# Designing a minibinder against holo-[acyl-carrier-protein] synthase

The target is holo-[acyl-carrier-protein] synthase from Negativicutes, an enzyme that activates acyl carrier protein by attaching a phosphopantetheine arm.

Target sequence: MIIGTGIDIIEIDRIKAAIIRQSFVERVFTLSERQYCESRGLQKASSYAARFAGKEAIMKAFGTGLAGGSLQDIEIFLNDKGCPHVNLSGQFAALARELGVSSIHISLTHAREYAAAQAILWGGK

Starting binder, 74 residues: SREELERAIREFREFAEEYFNPSEKEFAEELASLARKYGGKLSKELIEELYRYAFENDLIFALEVFLDEMQPFQ

Folding the sequences together gives this model.
Amino acid sequence: MIIGTGIDIIEIDRIKAAIIRQSFVERVFTLSERQYCESRGLQKASSYAARFAGKEAIMKAFGTGLAGGSLQDIEIFLNDKGCPHVNLSGQFAALARELGVSSIHISLTHAREYAAAQAILWGGK
Amino acid sequence: SREELERAIREFREFAEEYFNPSEKEFAEELASLARKYGGKLSKELIEELYRYAFENDLIFALEVFLDEMQPFQ
Repeated sequence: MIIGTGIDIIEIDRIKAAIIRQSFVERVFTLSERQYCESRGLQKASSYAARFAGKEAIMKAFGTGLAGGSLQDIEIFLNDKGCPHVNLSGQFAALARELGVSSIHISLTHAREYAAAQAILWGGK
Repeated sequence: SREELERAIREFREFAEEYFNPSEKEFAEELASLARKYGGKLSKELIEELYRYAFENDLIFALEVFLDEMQPFQ
């Protein structure tokens, strides 16, 4: 059954301005996320923006915000087919176990000015 | 410190003004108010309240920008 859903949209230009600061990037994104996004050339900012939106969508799906955790505890990566997946650690992993989340489904998209993400927590308790 | 927190709030207010986002301007004023409530220092209790406010108001991105400005000073 659906345990929770979330959606988020963000302006790519706001992310583009923020990621100029390496401290912001290292604070928010995992090493794996940074390695992927930095490899994207002209799509660097949109790749970062989509992942930020994805982290927000996951938090909204849990309905708890960060509550002492970190945005790095929500890692978004692509599998070998290019499909986005989520790796949870820290308090979000503990909360997912508590709620009986068996799978997480995420979709990322962007256009010229915006990136968006949708998340669904699936399972049963 | 108090001076570092006040500088960071001022810098964030300028960031919000640059983007002309009403929600972020309002957040900048709430930052200042909450900082005074918690004695002008970036305590664990203040940070928790800021995250709660930001999550409830769709301002997590803005809060992460502000916290990045504070990172060298803790």

The site is largely helical. It combines the target's nonpolar Ile10, Ile15, Phe24, Val28, Phe52, Met59 and Leu71 with its positively charged Arg14, Arg21, Arg27 and Lys60, and a glycine-rich loop beginning at Gly63.

All structures and outcomes here are model predictions, untested by experiment. Each trial makes replacements in the binder and is compared with the baseline, the best design so far.

## Trial 1: Phe61Leu

Problem: Phe61, in the binder's fourth helix, rests against target Ile10, Arg14, Ile15, Ala18, Phe24 and Phe52. What does Phe61Leu do?

Solution: The predicted effect is neutral, and the baseline stays. Leucine keeps every contact except Ala18, suggesting that this hydrophobic pocket does not require a ring.

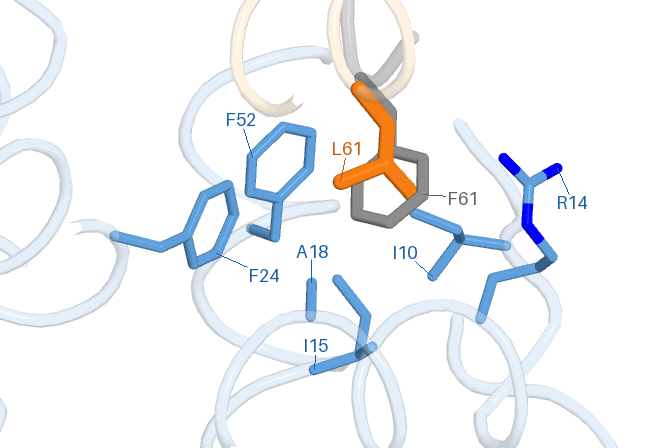
Phe61Leu beside target Ile15, Phe24 and Phe52, with the old side chain gray, the new one orange and target residues blue. The close-ups each come from a single predicted structure, whose polar contacts are dashed; the discussion ignores those that don't recur across predictions.

## Trial 2: Glu64Pro + Leu67Ala

Problem: In the same helix, Glu64 forms a salt bridge with target Arg27 and touches Val28 and Leu71, while Leu67 leans on Arg27. How does Glu64Pro + Leu67Ala fare?

Solution: It underperforms in silico and is dropped. No reliable binding arrangement emerges. Proline may disrupt the helix and alanine offers less surface, but their effects cannot be separated.

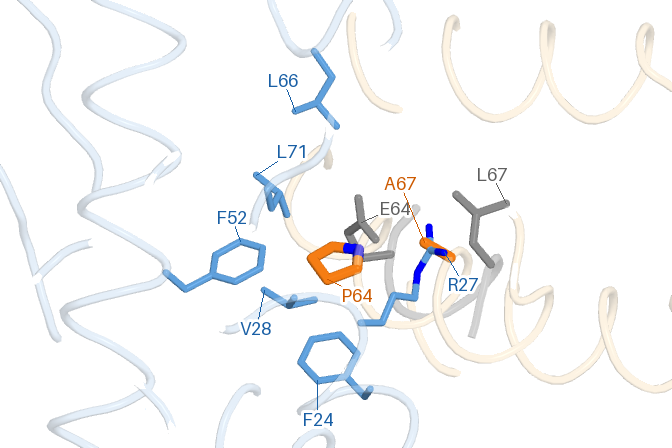
Glu64Pro + Leu67Ala, overlaid on the baseline pose, near target Arg27, Val28 and Leu71.

## Trial 3: Glu30Tyr + Ile60Leu

Problem: Glu30, in helix 2, has no lasting target contact; Ile60, in helix 4, meets target Glu56 and Met59. What follows from Glu30Tyr + Ile60Leu?

Solution: Predicted affinity is essentially unchanged, so the baseline stands. Tyr30 also stays clear of the target, and Leu60 keeps both partners, apparently supplying equivalent nonpolar bulk.

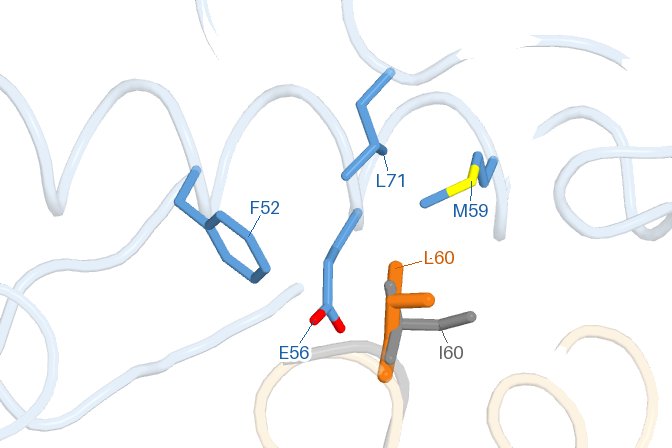
Ile60Leu beside target Glu56 and Met59.

## Trial 4: Phe55Trp + Phe61Asp

Problem: Phe55, in helix 3, covers target Met59, Lys60, Gly63, Thr64 and Gly65, and Phe61 occupies the hydrophobic pocket. What about Phe55Trp + Phe61Asp?

Solution: The pair is predicted to destabilize the complex and is discarded. The binder's placement becomes uncertain. Burying aspartate's charge is probably costly, though the larger tryptophan could contribute.

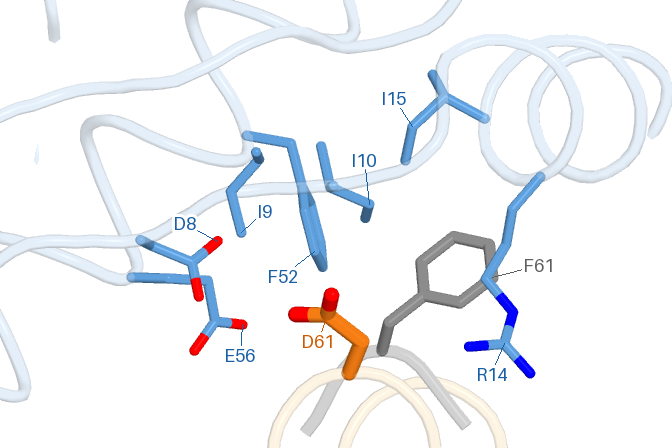
Phe61Asp among target Ile10, Ile15, Phe52 and Glu56.

## Trial 5: Phe61Ser + Glu64Met

Problem: Phe61 contacts target Ile15 and Phe52, among others, and Glu64 pairs with target Arg27. How does Phe61Ser + Glu64Met compare?

Solution: Inferior by the score, it is set aside. With no dependable pose, the cause is conjecture: serine would leave the pocket underfilled, and methionine cannot form a salt bridge.

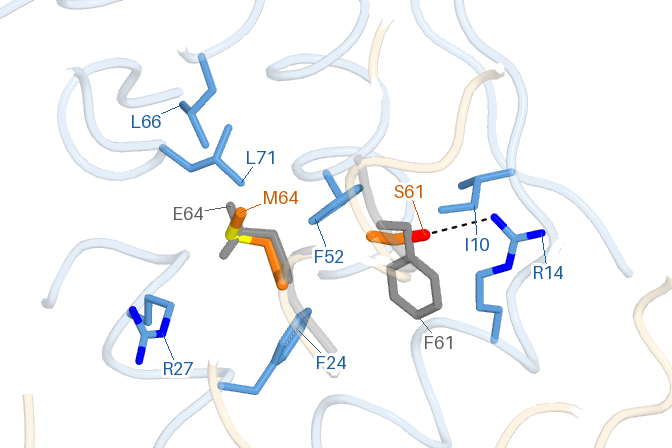
Phe61Ser + Glu64Met near target Phe24, Arg27 and Phe52.

## Trial 6: Phe55Glu + Asp68Tyr

Problem: Phe55 lies on the target's glycine-rich loop. Asp68, in helix 4, forms a salt bridge with target Arg21 and hydrogen bonds with Ser23 and the Phe24 backbone. What does Phe55Glu + Asp68Tyr bring?

Solution: It is expected to reduce affinity and is not kept. The model cannot place it convincingly. Losing the ring, the compact hydrogen-bond acceptor, or both could be responsible.

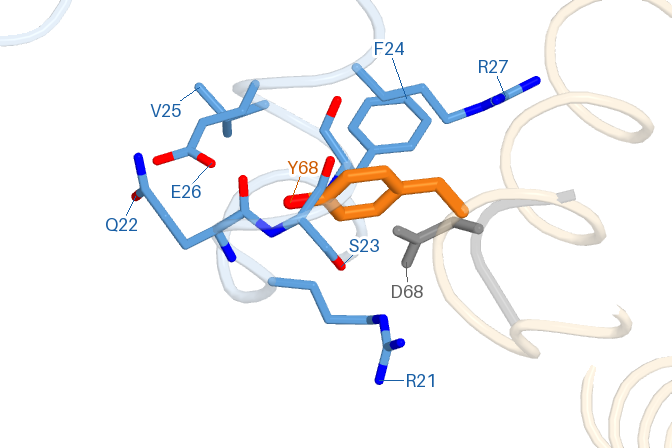
Asp68Tyr, superimposed on the baseline pose, near target Arg21, Ser23 and Phe24.

## Trial 7: Glu24Ala + Glu64Asp

Problem: Glu24, in helix 2, pairs with target Arg14, as Glu64 does with Arg27. What is the effect of Glu24Ala + Glu64Asp?

Solution: The predicted effect is negative, leaving the baseline in place. The binding mode is unresolved. One carboxylate disappears and the other loses reach, and this trial cannot tell which matters.

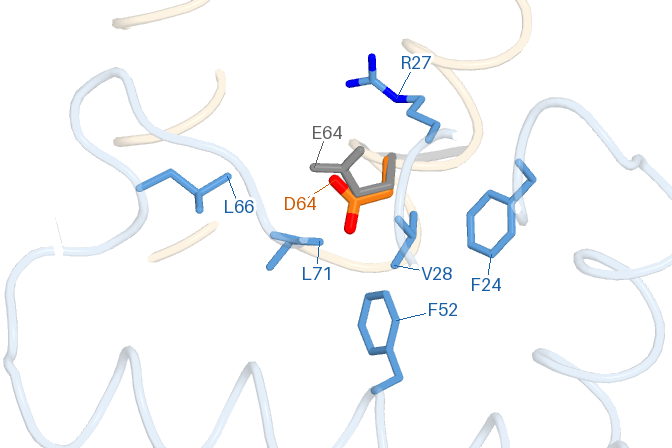
Glu64Asp, overlaid on the baseline pose, near target Arg27, Val28 and Leu71.

## Trial 8: Phe61Gln + Leu67Gln

Problem: Phe61 sits in the target's pocket and Leu67 against its Arg27. How does Phe61Gln + Leu67Gln perform?

Solution: This variant underperforms in silico and is dropped. It finds no trustworthy orientation, perhaps because polar amides substitute poorly for nonpolar packing at one or both positions.

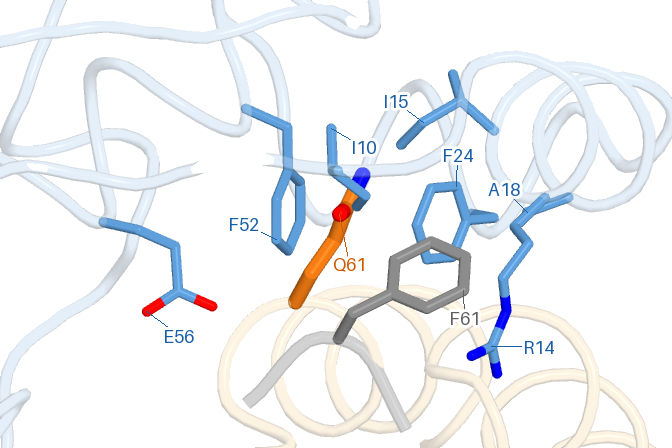
Phe61Gln, superimposed on the baseline pose, among target Ile15, Phe24 and Phe52.

## Trial 9: Glu24Gln + Glu64Lys

Problem: Glu24 and Glu64 offset the charges of target Arg14 and Arg27. What happens with Glu24Gln + Glu64Lys?

Solution: Affinity is expected to fall, so the baseline remains. No clear pose results. Lysine plausibly repels Arg27, although the simultaneous loss of charge at 24 prevents assigning blame.

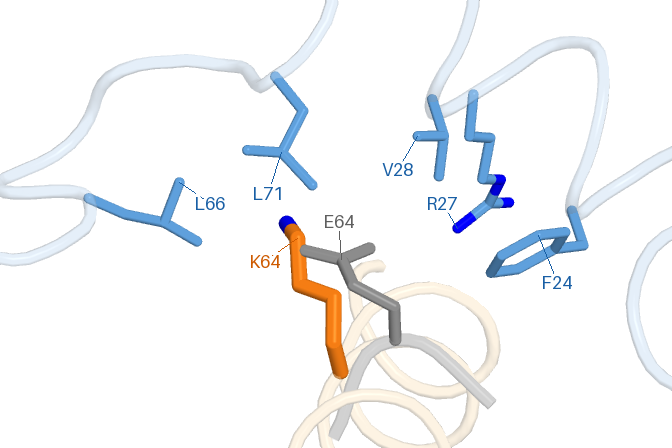
Glu64Lys near target Arg27, Val28 and Leu71.

## Trial 10: Glu24Val

Problem: Glu24's only partner is target Arg14. What does Glu24Val change?

Solution: By the score it is level with the baseline, which is retained. Valine makes no persistent target contact, so this salt bridge seems dispensable. That points toward position 64 in trials 7 and 9.

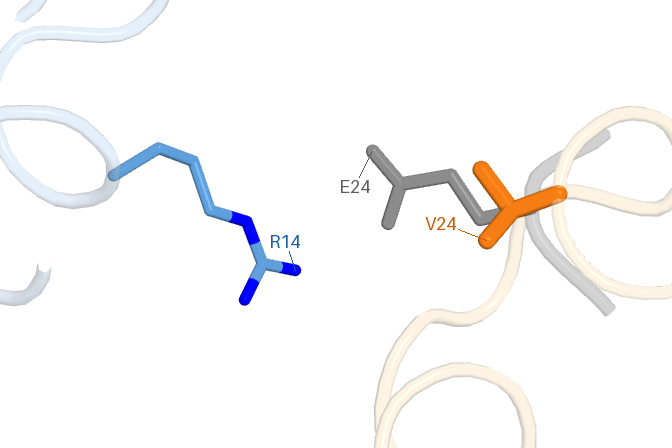
Glu24Val beside target Arg14.

## Trial 11: Phe61Ile

Problem: Phe61 touches target Ile10, Ile15, Phe24 and Phe52 in the pocket. How does Phe61Ile compare?

Solution: It is predicted to destabilize the complex and is discarded. The pose becomes doubtful. Since leucine is tolerated, shape probably matters: isoleucine branches next to the backbone, which may suit the pocket or helix less well.

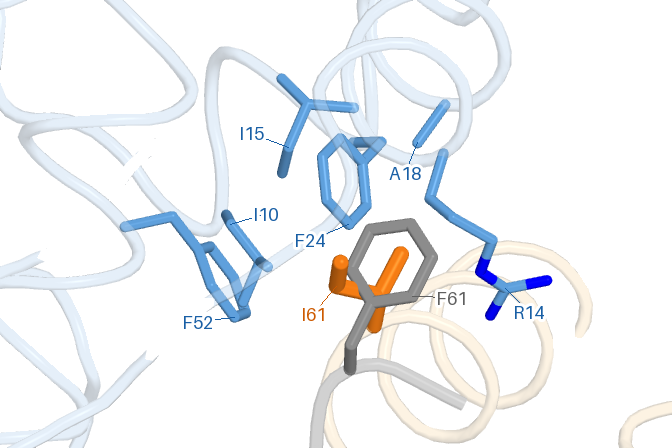
Phe61Ile among target Ile10, Ile15, Phe24 and Phe52.

## Trial 12: Glu64Asp

Problem: Glu64 reaches target Arg27 while brushing Val28 and Leu71. What does Glu64Asp do alone?

Solution: The predicted effect is negative, and glutamate stays. The binder has no well-defined placement. One methylene shorter, aspartate may fall short of Arg27 and hold its charge against nonpolar neighbors.

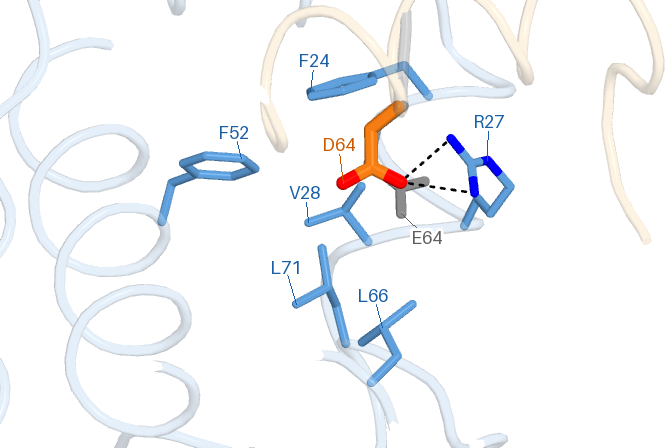
Glu64Asp near target Arg27, Val28 and Leu71.

## Trial 13: Phe55Leu + Glu64Leu

Problem: Phe55 spans target Met59, Lys60 and Gly63 through Gly65; Glu64 contacts target Arg27, Val28 and Leu71. How does Phe55Leu + Glu64Leu fare?

Solution: It outperforms the baseline in silico by a wide margin and takes its place. Leu55 keeps Met59, Lys60 and Gly63, while Leu64 gives up the salt bridge and meets target Phe52 and Leu71.

Elsewhere, binder Phe15 gains target Ala17 and Ala18, binder Tyr19 gains Ala17, and Phe61 loses target Phe24. The binder may be seating itself differently, but neither replacement can yet take the credit.

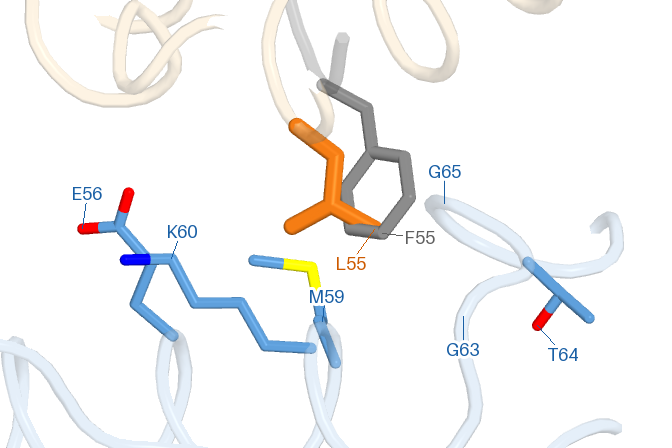
Phe55Leu beside target Met59, Lys60 and Gly63.

## Trial 14: Leu64Glu

Problem: Leu64 now rests on target Phe52 and Leu71. What follows from Leu64Glu?

Solution: It is expected to enhance affinity and becomes the baseline. Glutamate keeps both contacts and restores the Arg27 salt bridge. Binder Tyr51 and Leu67 also engage Arg27, and Ile60 reaches target Phe52, though Leu55 loses Gly63.

Glutamate seems to serve both the nonpolar and charged parts of this spot. Only Phe55Leu now differs from the start, so it suffices for a large predicted gain.

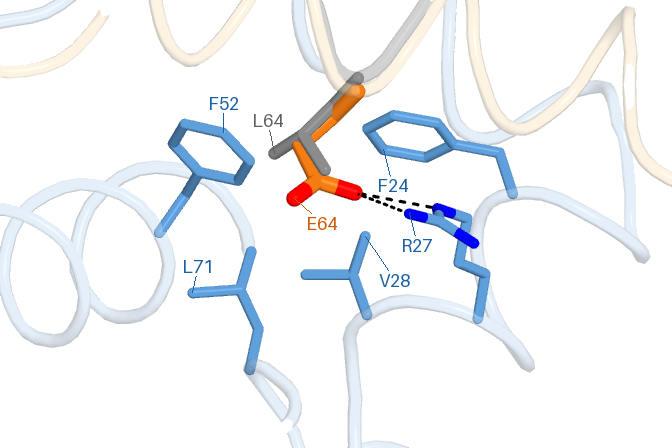
Leu64Glu beside target Arg27, Phe52 and Leu71.

## Trial 15: Leu55Phe + Glu69Tyr

Problem: Leu55 touches target Met59 and Lys60, and Glu69, in helix 4, forms a salt bridge with target Arg21. What about Leu55Phe + Glu69Tyr?

Solution: The pair is superior by the score and is carried forward. Phe55 again covers target Gly63 through Gly65, and Tyr69 lies against Arg21. Binder Ile60 and Glu64 lose target Phe52, while binder Asp58 no longer sits near the like charge of target Glu56.

Aromatic rings often pair well with arginine, which may help here, but this step does not separate the replacements.

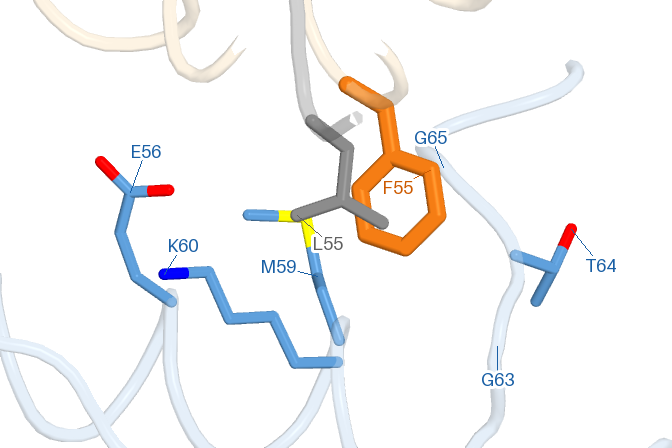
Leu55Phe beside target Met59, Lys60, Gly63, Thr64 and Gly65.

## Trial 16: Phe61Gln

Problem: In this baseline, Phe61 contacts target Arg14, Ile15, Ala18, Phe24 and Phe52. What does Phe61Gln do alone?

Solution: The predicted effect is strongly negative, and phenylalanine stays. Glutamine retains only Phe52, and binder Tyr19 loses a backbone hydrogen bond with target Arg14. A polar side chain apparently cannot fill the pocket's packing role.

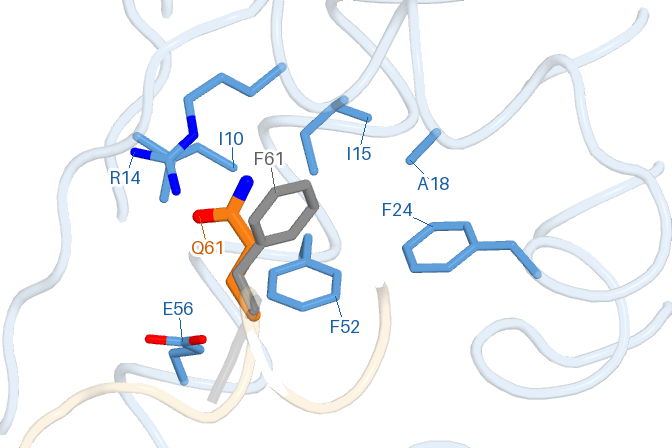
Phe61Gln among target Arg14, Ile15, Ala18, Phe24 and Phe52.

## The resulting design

The best design comes from trial 15: SREELERAIREFREFAEEYFNPSEKEFAEELASLARKYGGKLSKELIEELYRYAFENDLIFALEVFLDYMQPFQ

It far outperforms the start in silico, with a confidently modelled interface. Because positions 55 and 64 have reverted, Glu69Tyr is the only net replacement and accounts for that difference. Leucine at 55 is never tried alongside it.

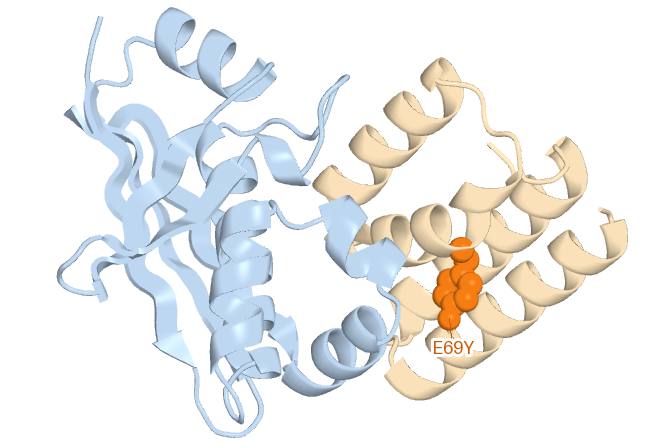
The final complex, with the target pale blue, the binder pale orange and the side chain differing from the start as orange spheres.

## What this target wants

The predictions favor an interface centered on the binder's fourth helix: phenylalanine, or possibly leucine, at 61 for the hydrophobic pocket, glutamate at 64 for target Arg27, and tyrosine at 69 against target Arg21. Position 55 suits leucine or phenylalanine over target Met59 and Lys60.

Binder Phe15, Tyr19, Tyr51, Asp58, Val65, Leu67 and the hydrogen-bonding Asp68 add modelled support, though none is tested alone. Positions 24 and 30 appear permissive, and 60 accepts isoleucine or leucine.

The predictions disfavor polar side chains or isoleucine at 61, and aspartate at 64. Leucine at 64 is workable but inferior to glutamate; proline, methionine and lysine there are suspect, although tried only with other replacements.